# Side-chain changes in a minibinder against a Hirschia lipocalin-like protein

The target was a lipocalin-like domain-containing protein from Hirschia.

Target sequence: MTAKSSFLKSKILLSTIAFSTIATIFPTAAQAEDAREHVSTNIAGAWVFETGSYNQGRCNLTGRMTIMATPQPNAYTCEFTTYERCPGQYGEVEQTCSLLIDGDEAAFVSQIENIVKQTPQPYGYAPDDWRLTIKSNDEMVGTLESASRAYVLFKRDSAPIS

Starting minibinder sequence: MSEKYKKNVRIEEFKGGLKFIYEDEKGNRVIIRVPKIGNIAFFALKVKTKDGILDFVIPIDSDLPKEKIEELQKKVFEEALEKFIK

Predicted complex (target, then binder):
């Protein structure tokens, strides 16, 4: 006996309902606010991040991110700048992102908005997606998911400048 | 969907899936991606108009067949054009 019928989860309902119309897939502010009260951690705010080395240990990525709440309780948007340092190569790229939280896991999807600087000459740059585990209100850890993969640490930006 | 949008639409392959992009001369932009990161899957829809930027995250079942995901992605993209782009 296949046990498929014994597990009727809301995941199936979400995939069916979410594809009807845009109006039916965009929750109201009140709905998002209510559901957010059941989430263990609100990750909105300013963050700084640093990756481990990638590209055979030659490159490193640092940056700053602002994460902003949305009407959806488990969804956020973000803006960030990356500073990529490789031997003889430096890049500074501005990006935006959207993310979804499921439990303590967060998946980020990014879009390049502006290549501020690439020296000594332009080079290819893929959007920097992230897969993070929320460890606490002040710490997230995980991986950069881009052209390269690297471990990353996110910490709250406690700088006094507004 | 509507012929008035088609000249400004392009489709790119990106990270094993499709990225649908609309851009016009008015500065409007609509982009949809479907990231597959671990067990988390969602349509990431971004709409930019003169009125600002709207971001939508639409969770999907990561077990759906690729062809079904692409069909739904296209539908969501087209509905976004009709709703937000004049």
């Amino acid at each position: 006996m296949t046990a498929k019928s014994s597990f009727l989860k809301s995941k199936i309902l979400l995939s069916t309902i979410a594809f009807s119309t845009i109006a039916t897939i965009f929750p109201t502010a009140a709905q998002a606010e209510d559901a957010r009260e059941h989430v263990s951690t609100n990750i909105a705010g300013a963050w700084v991040f640093e990756t481990g080395s990638y590209n055979q240990g030659r490159c490193n990525l640092t940056g700053r991110m602002t994460i902003m709440a949305t009407p959806q309780p488990n969804a956020y948007t973000c803006e960030f700048t990356t500073y990529e340092r490789c031997p003889g190569q430096y890049g500074e790229v501005e990006q935006t992102c959207s993310l979804l939280i499921d439990g303590d896991e967060a998946a980020f999807v990014s879009q390049i908005e502006n290549i501020v600087k690439q020296t000594p000459q332009p080079y290819g740059y893929a959007p920097d997606d992230w897969r993070l585990t929320i460890k606490s209100n002040d710490e997230m850890v995980g991986t950069l998911e881009s052209a390269s993969r690297a471990y990353v640490l996110f910490k709250r930006d406690s700088a006094p400048i507004s | 969907m509507s012929e008035k949008y088609k000249k400004n639409v392009r489709i790119e392959e990106f990270k094993g899936g499709l990225k649908f992009i609309y851009e016009d001369e008015k500065g409007n932009r609509v982009i949809i991606r479907v990231p597959k990161i671990g067990n988390i899957a969602f349509f990431a829809l971004k709409v930019k108009t003169k009125d600002g930027i709207l971001d939508f995250v639409i969770p999907i079942d990561s077990d759906l067949p690729k062809e079904k995901i692409e069909e739904l992605q296209k539908k969501v993209f087209e509905e976004a054009l009709e709703k937000f782009i004049k």

Nothing was measured in the laboratory: all structures and outcomes were computed predictions.

Step 1. Glutamate in place of the binder's Pro35 made predicted binding much weaker. This loop proline had rested against target Val109, and the variant could not be placed on the target with confidence. A charged group was probably a poor neighbour for the nonpolar valine, and the loop may also have needed proline's rigidity.

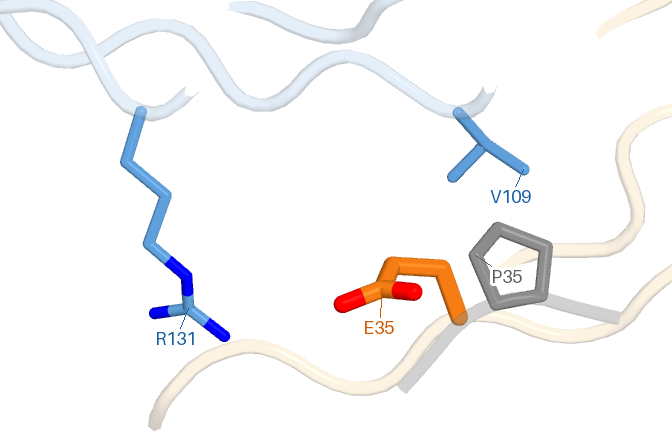
Glutamate (orange, new) in place of Pro35 (gray, old), with target Val109 and Arg131 in blue. These views use one predicted model apiece and draw its polar contacts as dashes; the text counts only contacts that most of the models share.

Step 2. With isoleucine in place of Phe42, computed binding went down sharply. From the binder's fourth strand, the phenylalanine had covered a hydrophobic patch formed by target Leu99, Leu100, Ala107 and Val109. Isoleucine gave no reliable complex despite being nonpolar too, which suggested that the ring's reach and flat shape mattered.

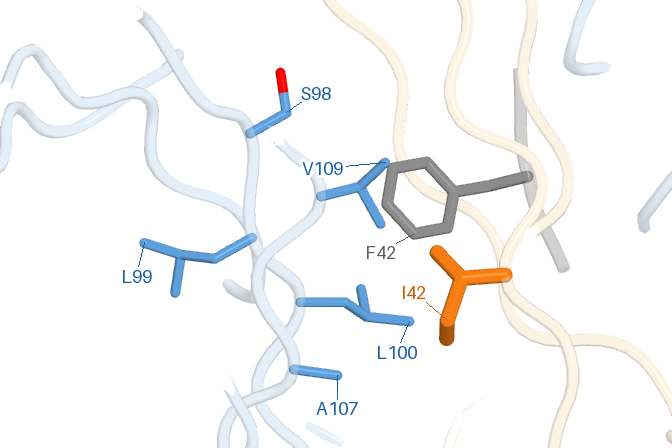
Isoleucine in place of Phe42, with target Leu99, Leu100, Ala107 and Val109.

Step 3. Tyrosine in place of Val34, together with glutamate in place of Leu54, was expected to enhance affinity greatly, and this design became the incumbent. Neither position, on the third and fifth strands respectively, touched the target consistently before or after. The binder shifted, giving up the packing of its Ile31 against target Gln111 and the salt bridge from its Arg33 to target Asp129. The contacts did not explain the gain, and neither change could be credited alone.

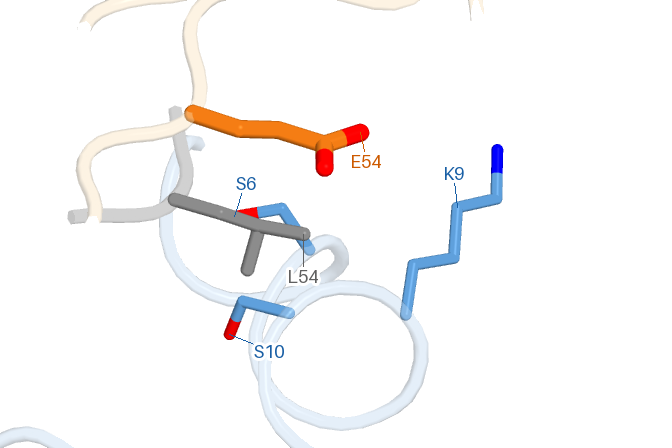
Glutamate in place of Leu54, with target Ser6, Lys9 and Ser10.

Step 4. Glutamate in place of Val76 and leucine in place of Lys83 were strongly disfavored by the calculation. Both lay in the binder's helix, where Val76 had met target Ile17 and Lys83 had no lasting partner on the target. No dependable binding arrangement emerged. Putting a charge into a hydrophobic contact was a plausible cause, although the changes were not separated.

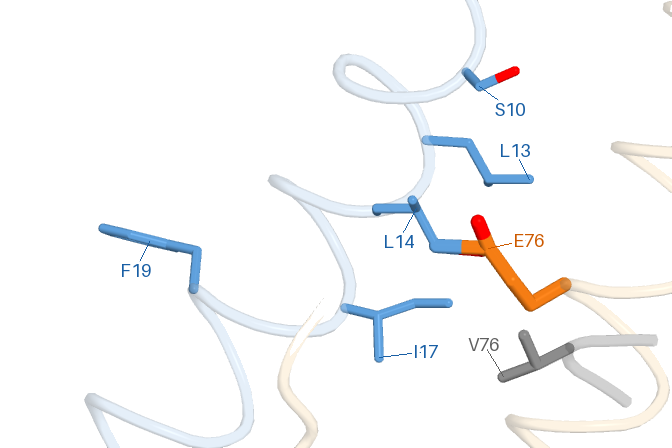
Glutamate in place of Val76, with target Leu13, Leu14, Ile17 and Phe19.

Step 5. Valine in place of Ile37, paired with histidine in place of Lys83, was predicted to be very damaging. The loop isoleucine had lain against target Ala107 and Arg131, whereas Lys83 had made no persistent contact. The variant's position on the target was uncertain. Valine, one carbon smaller, may have fallen short of that surface, but replacing Lys83, common to this step and the last, could also have been responsible.

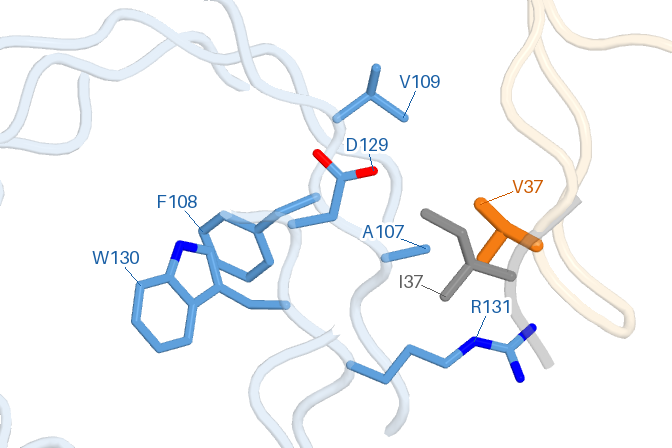
Valine in place of Ile37, with target Ala107, Val109 and Arg131.

Step 6. With valine in place of Ile40 and methionine in place of Phe56, predicted binding was far weaker. The loop residue Ile40 had spanned target Leu100, Asp102, Glu105, Ala106 and Ala107, while valine kept only Leu100 and Ala107. Neither side chain at binder position 56 engaged the target steadily. The binder moved and picked up contacts elsewhere, including the salt bridge to target Asp129, but these apparently could not compensate.

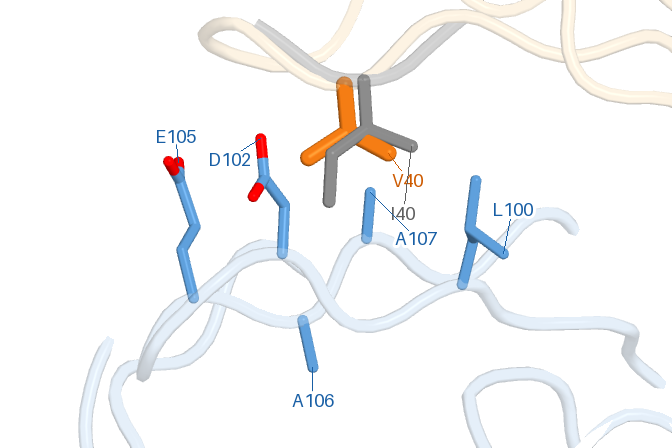
Valine in place of Ile40, with target Leu100, Asp102, Glu105, Ala106 and Ala107.

Step 7. Histidine in place of Phe42 and leucine in place of Ile60 sent computed binding steeply down, leaving no credible complex. The loop residue Ile60 had lacked a regular target contact, so position 42 was the likelier cause. Histidine retained a flat ring, but a smaller and more polar one, presumably ill suited to the patch around target Leu100 and Val109.

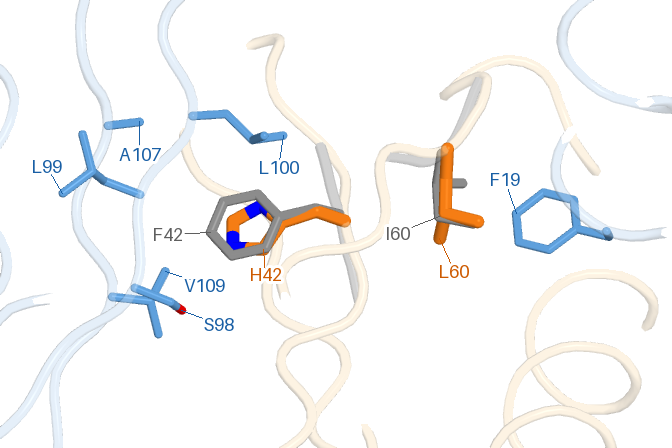
Histidine in place of Phe42 and leucine in place of Ile60, with target Phe19, Leu100 and Val109.

Step 8. Asparagine in place of Asp55 was predicted to be tolerated, with no clear gain, so the incumbent stayed. Both side chains sat against target Thr77 from the fifth strand. The binder repositioned, and its Lys46 formed a salt bridge with target Glu113. Because asparagine is a neutral counterpart of aspartate, the negative charge seemed dispensable here.

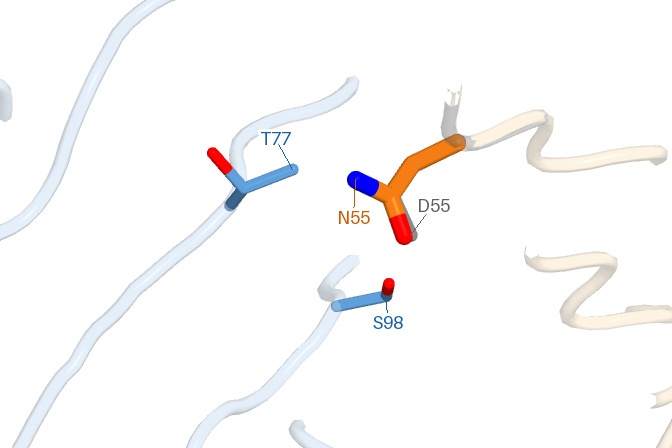
Asparagine in place of Asp55, with target Thr77 and Ser98 and the old binder overlaid on the new pose.

Step 9. Glutamate in place of Asp51 left computed binding essentially unchanged and was not carried forward. Although the binder's placement shifted, neither acid held a contact with the target. Lengthening this loop side chain while keeping its charge probably altered little that mattered.

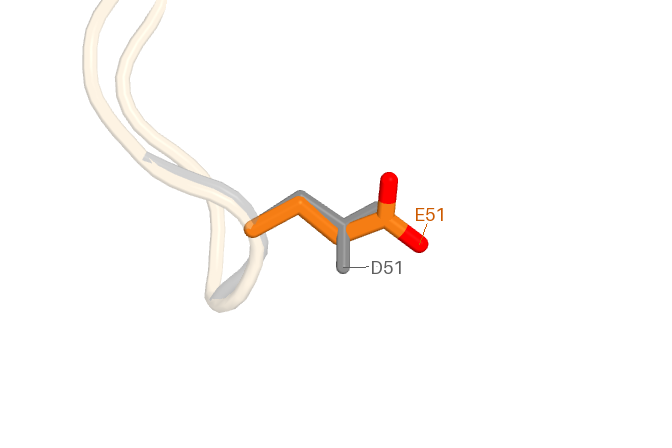
Glutamate in place of Asp51, with the old binder overlaid on the new pose and no target residue near enough to draw.

Step 10. Glycine in place of Ala44, combined with lysine in place of Ile58, was expected to reduce affinity severely. Ala44, on the fourth strand, had only grazed target Ser98 and Val109, and Ile58, on the fifth, had no stable target contact. Such sparse contacts hardly explained why no trustworthy complex remained. Flexible glycine or charged lysine may have unsettled the binder's own sheet.

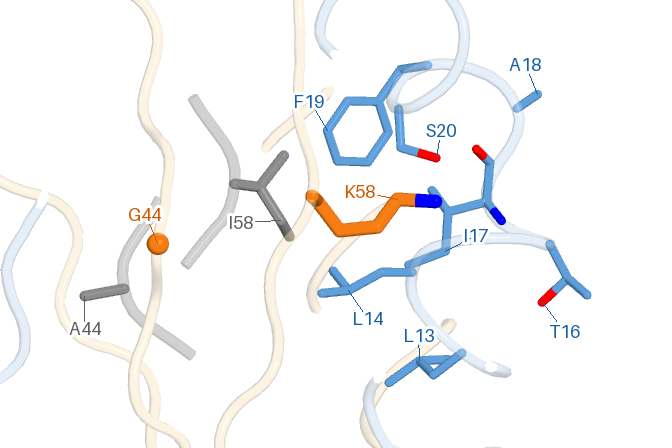
Glycine in place of Ala44 and lysine in place of Ile58, overlaid on the earlier pose, with target Leu13, Leu14, Ile17 and Phe19.

Step 11. Phenylalanine in place of Pro35 and threonine in place of Ala41 were heavily disfavored by the calculation. These loop residues had respectively leaned on target Val109 and brushed target Leu100, and the variant found no well-defined position. Since both charged and aromatic replacements of Pro35 had now fared poorly, its compact, constrained ring may have been important, although the threonine could have contributed.

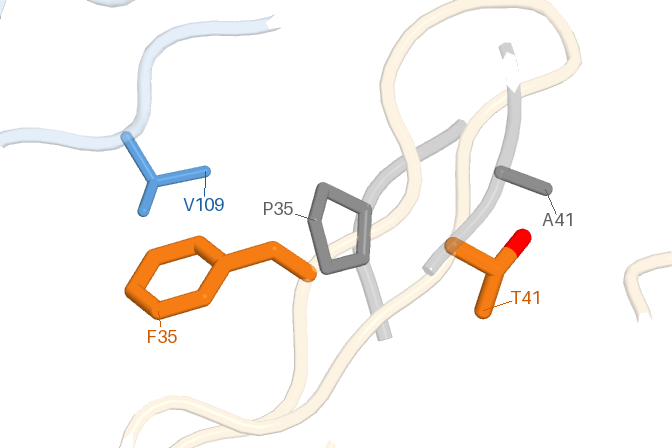
Phenylalanine in place of Pro35 and threonine in place of Ala41, with target Val109.

Step 12. Valine in place of Ile40, this time alone, made predicted binding much weaker. Contacts with target Asp102, Glu105 and Ala106 again disappeared. In the shifted complex, binder Lys15 gained a hydrogen bond to the backbone of target Glu145, binder Arg33 paired with target Asp129, and binder Ala44 met target Val109. Removing a single carbon was therefore enough for a large loss, probably because isoleucine filled this site more completely.

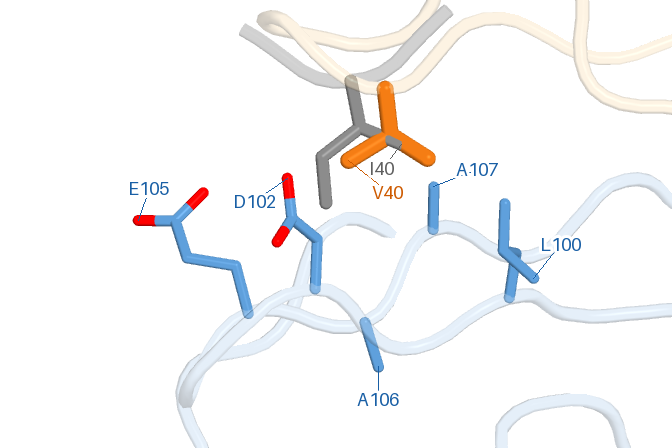
Valine in place of Ile40, with target Leu100, Asp102, Glu105, Ala106 and Ala107.

Step 13. With valine in place of Ala41, computed binding went far down. Like alanine, valine only skimmed target Leu100, and contacts were even added between binder Arg33 and target Asp129 and between binder Ala44 and target Val109. The contacts thus offered no explanation. A branched side chain may have strained the loop between binder Ile40 and Phe42.

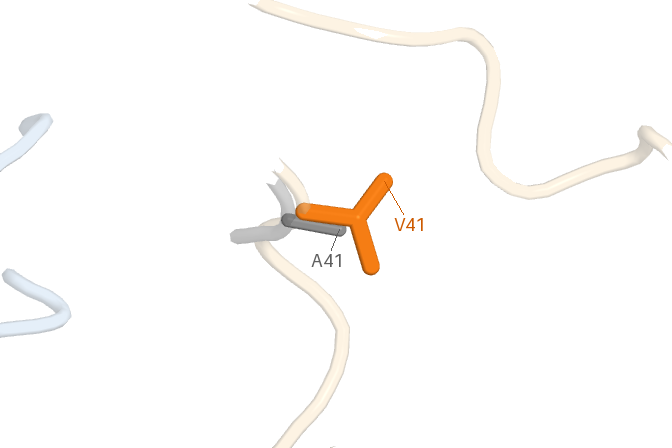
Valine in place of Ala41, with the old binder overlaid on the new pose and no target residue near enough to draw.

Step 14. Tryptophan in place of Phe42, with tyrosine in place of Asp51, was predicted to be highly damaging, and no convincing complex was obtained. Asp51 had not engaged the target, which pointed tentatively to the tryptophan. Its double ring may have been too bulky for the patch around target Leu100 and Val109. Alongside the isoleucine and histidine variants, this suggested a close fit to phenylalanine.

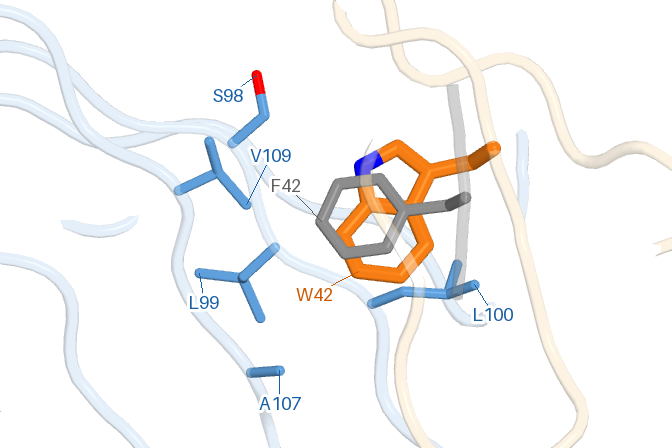
Tryptophan in place of Phe42, with target Leu99, Leu100, Ala107 and Val109.

Step 15. Valine in place of Lys46 and histidine in place of Val76 were expected to reduce affinity greatly. From the fourth strand, Lys46 had hydrogen-bonded to target Thr96 and lain along target Gln111, while Val76 had contacted target Ile17. The variant could not be positioned reliably. Valine's side chain cannot form that hydrogen bond, and histidine brought polarity to a nonpolar contact, so either could have been at fault.

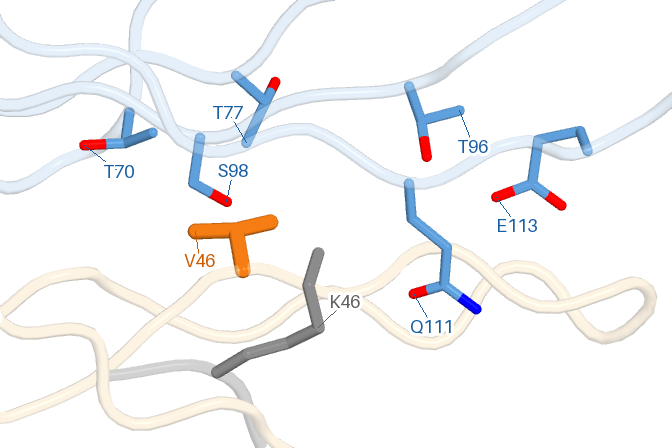
Valine in place of Lys46, with target Thr96, Gln111 and Glu113.

Step 16. With histidine in place of Lys46 and leucine in place of Glu54, predicted binding was stronger, and this design became the incumbent. His46 stayed against target Gln111 and hydrogen-bonded to target Glu113 instead of Thr96, while the restored Leu54 lightly touched target Lys11. The binder shifted, and its Lys15, Ile31 and Arg33 regained contacts with target Glu145, Gln111 and Asp129, respectively. A ring able to pack and donate a hydrogen bond plausibly suited this polar surface, although its contribution was not isolated.

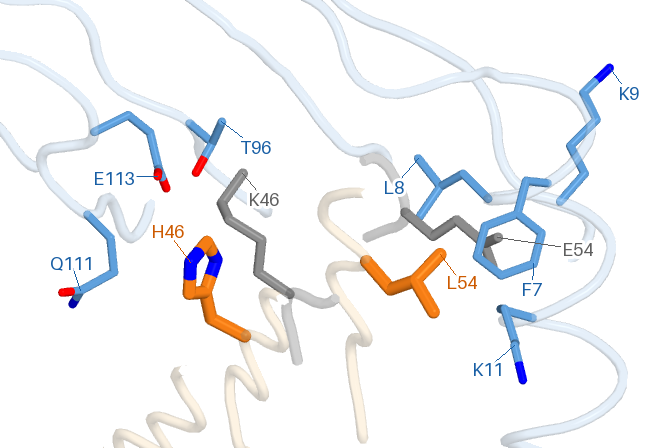
Histidine in place of Lys46 and leucine in place of Glu54, with target Lys11, Thr96, Gln111 and Glu113.

Step 17. Histidine in place of Asp55 was favored by the calculation and carried forward. Aspartate had made only glancing contacts, whereas histidine settled against target Thr77, Thr96, Cys97 and Ser98 and hydrogen-bonded to Thr96. Binder Arg29, Phe56 and Lys75 gained packing against target Gln111, Phe19 and Thr21, respectively, though binder His46 lost its bond to target Glu113. As asparagine had made little difference in an earlier design, the ring's fuller coverage probably mattered more than removal of the charge.

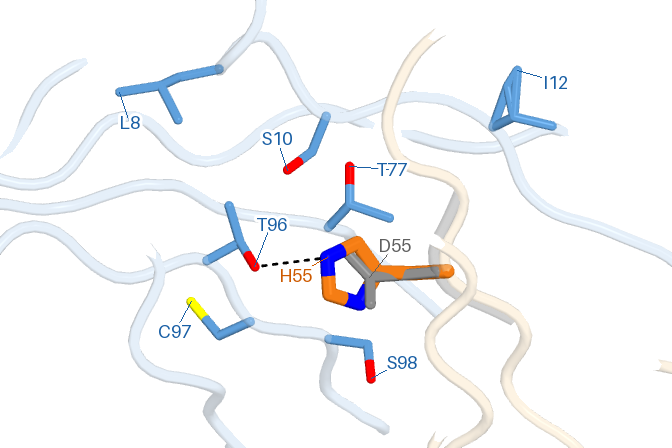
Histidine in place of Asp55, with target Thr77, Thr96, Cys97 and Ser98.

Step 18. Valine in place of Ile40 and asparagine in place of His55 brought computed binding down. Val40 reached only target Leu100 and Asp102, while Asn55 lost the hydrogen bond to target Thr96 and merely brushed the surface histidine had covered. Some packing against target Gln111 and Phe19 also went, although binder Lys83 now met target Ile17. Both smaller side chains probably contributed.

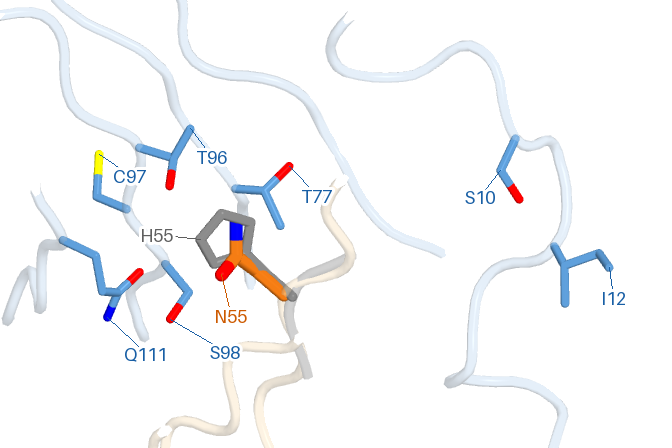
Asparagine in place of His55, with target Thr77, Thr96, Cys97 and Ser98.

The best design overall was the incumbent from step 17, whose predicted binding was far stronger than that of the starting design. It carried tyrosine in place of Val34, histidine in place of Lys46 and histidine in place of Asp55.

Final sequence: MSEKYKKNVRIEEFKGGLKFIYEDEKGNRVIIRYPKIGNIAFFALHVKTKDGILHFVIPIDSDLPKEKIEELQKKVFEEALEKFIK

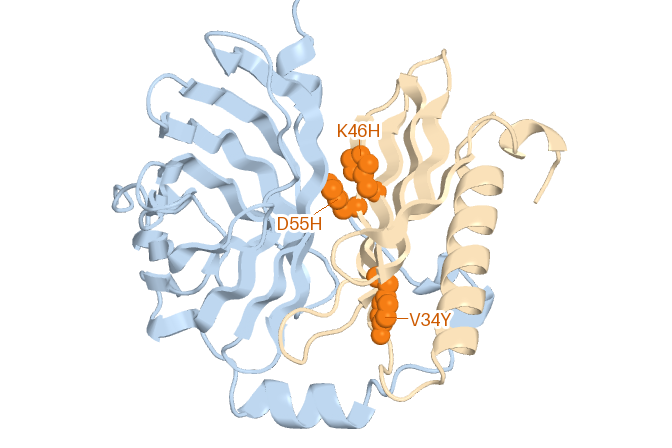
The final complex, with the target in pale blue, the binder in pale orange and side chains differing from the start as orange spheres.

Taken together, the predictions favored a closely fitted nonpolar cover over target Leu100, Ala107 and Val109, supplied by binder Pro35, Ile37, Ile40 and Phe42, with a small Ala41 alongside. Single changes supported keeping proline at 35, isoleucine at 40, alanine at 41 and phenylalanine at 42, while the evidence for Ile37 came from a pair.

On the more polar surface around target Thr77, Thr96, Ser98 and Gln111, they favored side chains able both to pack and to hydrogen-bond: histidine at binder position 55 and, less certainly, at 46. Binder Tyr34 accompanied the largest gain, but its role remained unexplained. In the final model, binder Phe56, Ile58 and Val76 also helped cover target Phe19 and Ile22, which argued for keeping them nonpolar, although none was changed alone.

The predictions disfavored charge at binder position 35, trimming at 40, added bulk at 41 and every variant that replaced Phe42. Salt bridges from binder Lys15 and Arg33 to target Asp129, and from binder Arg29 to target Glu113, were part of the final interface, but regaining the Arg33 bridge did not rescue predicted binding when Ile40 or Ala41 was altered.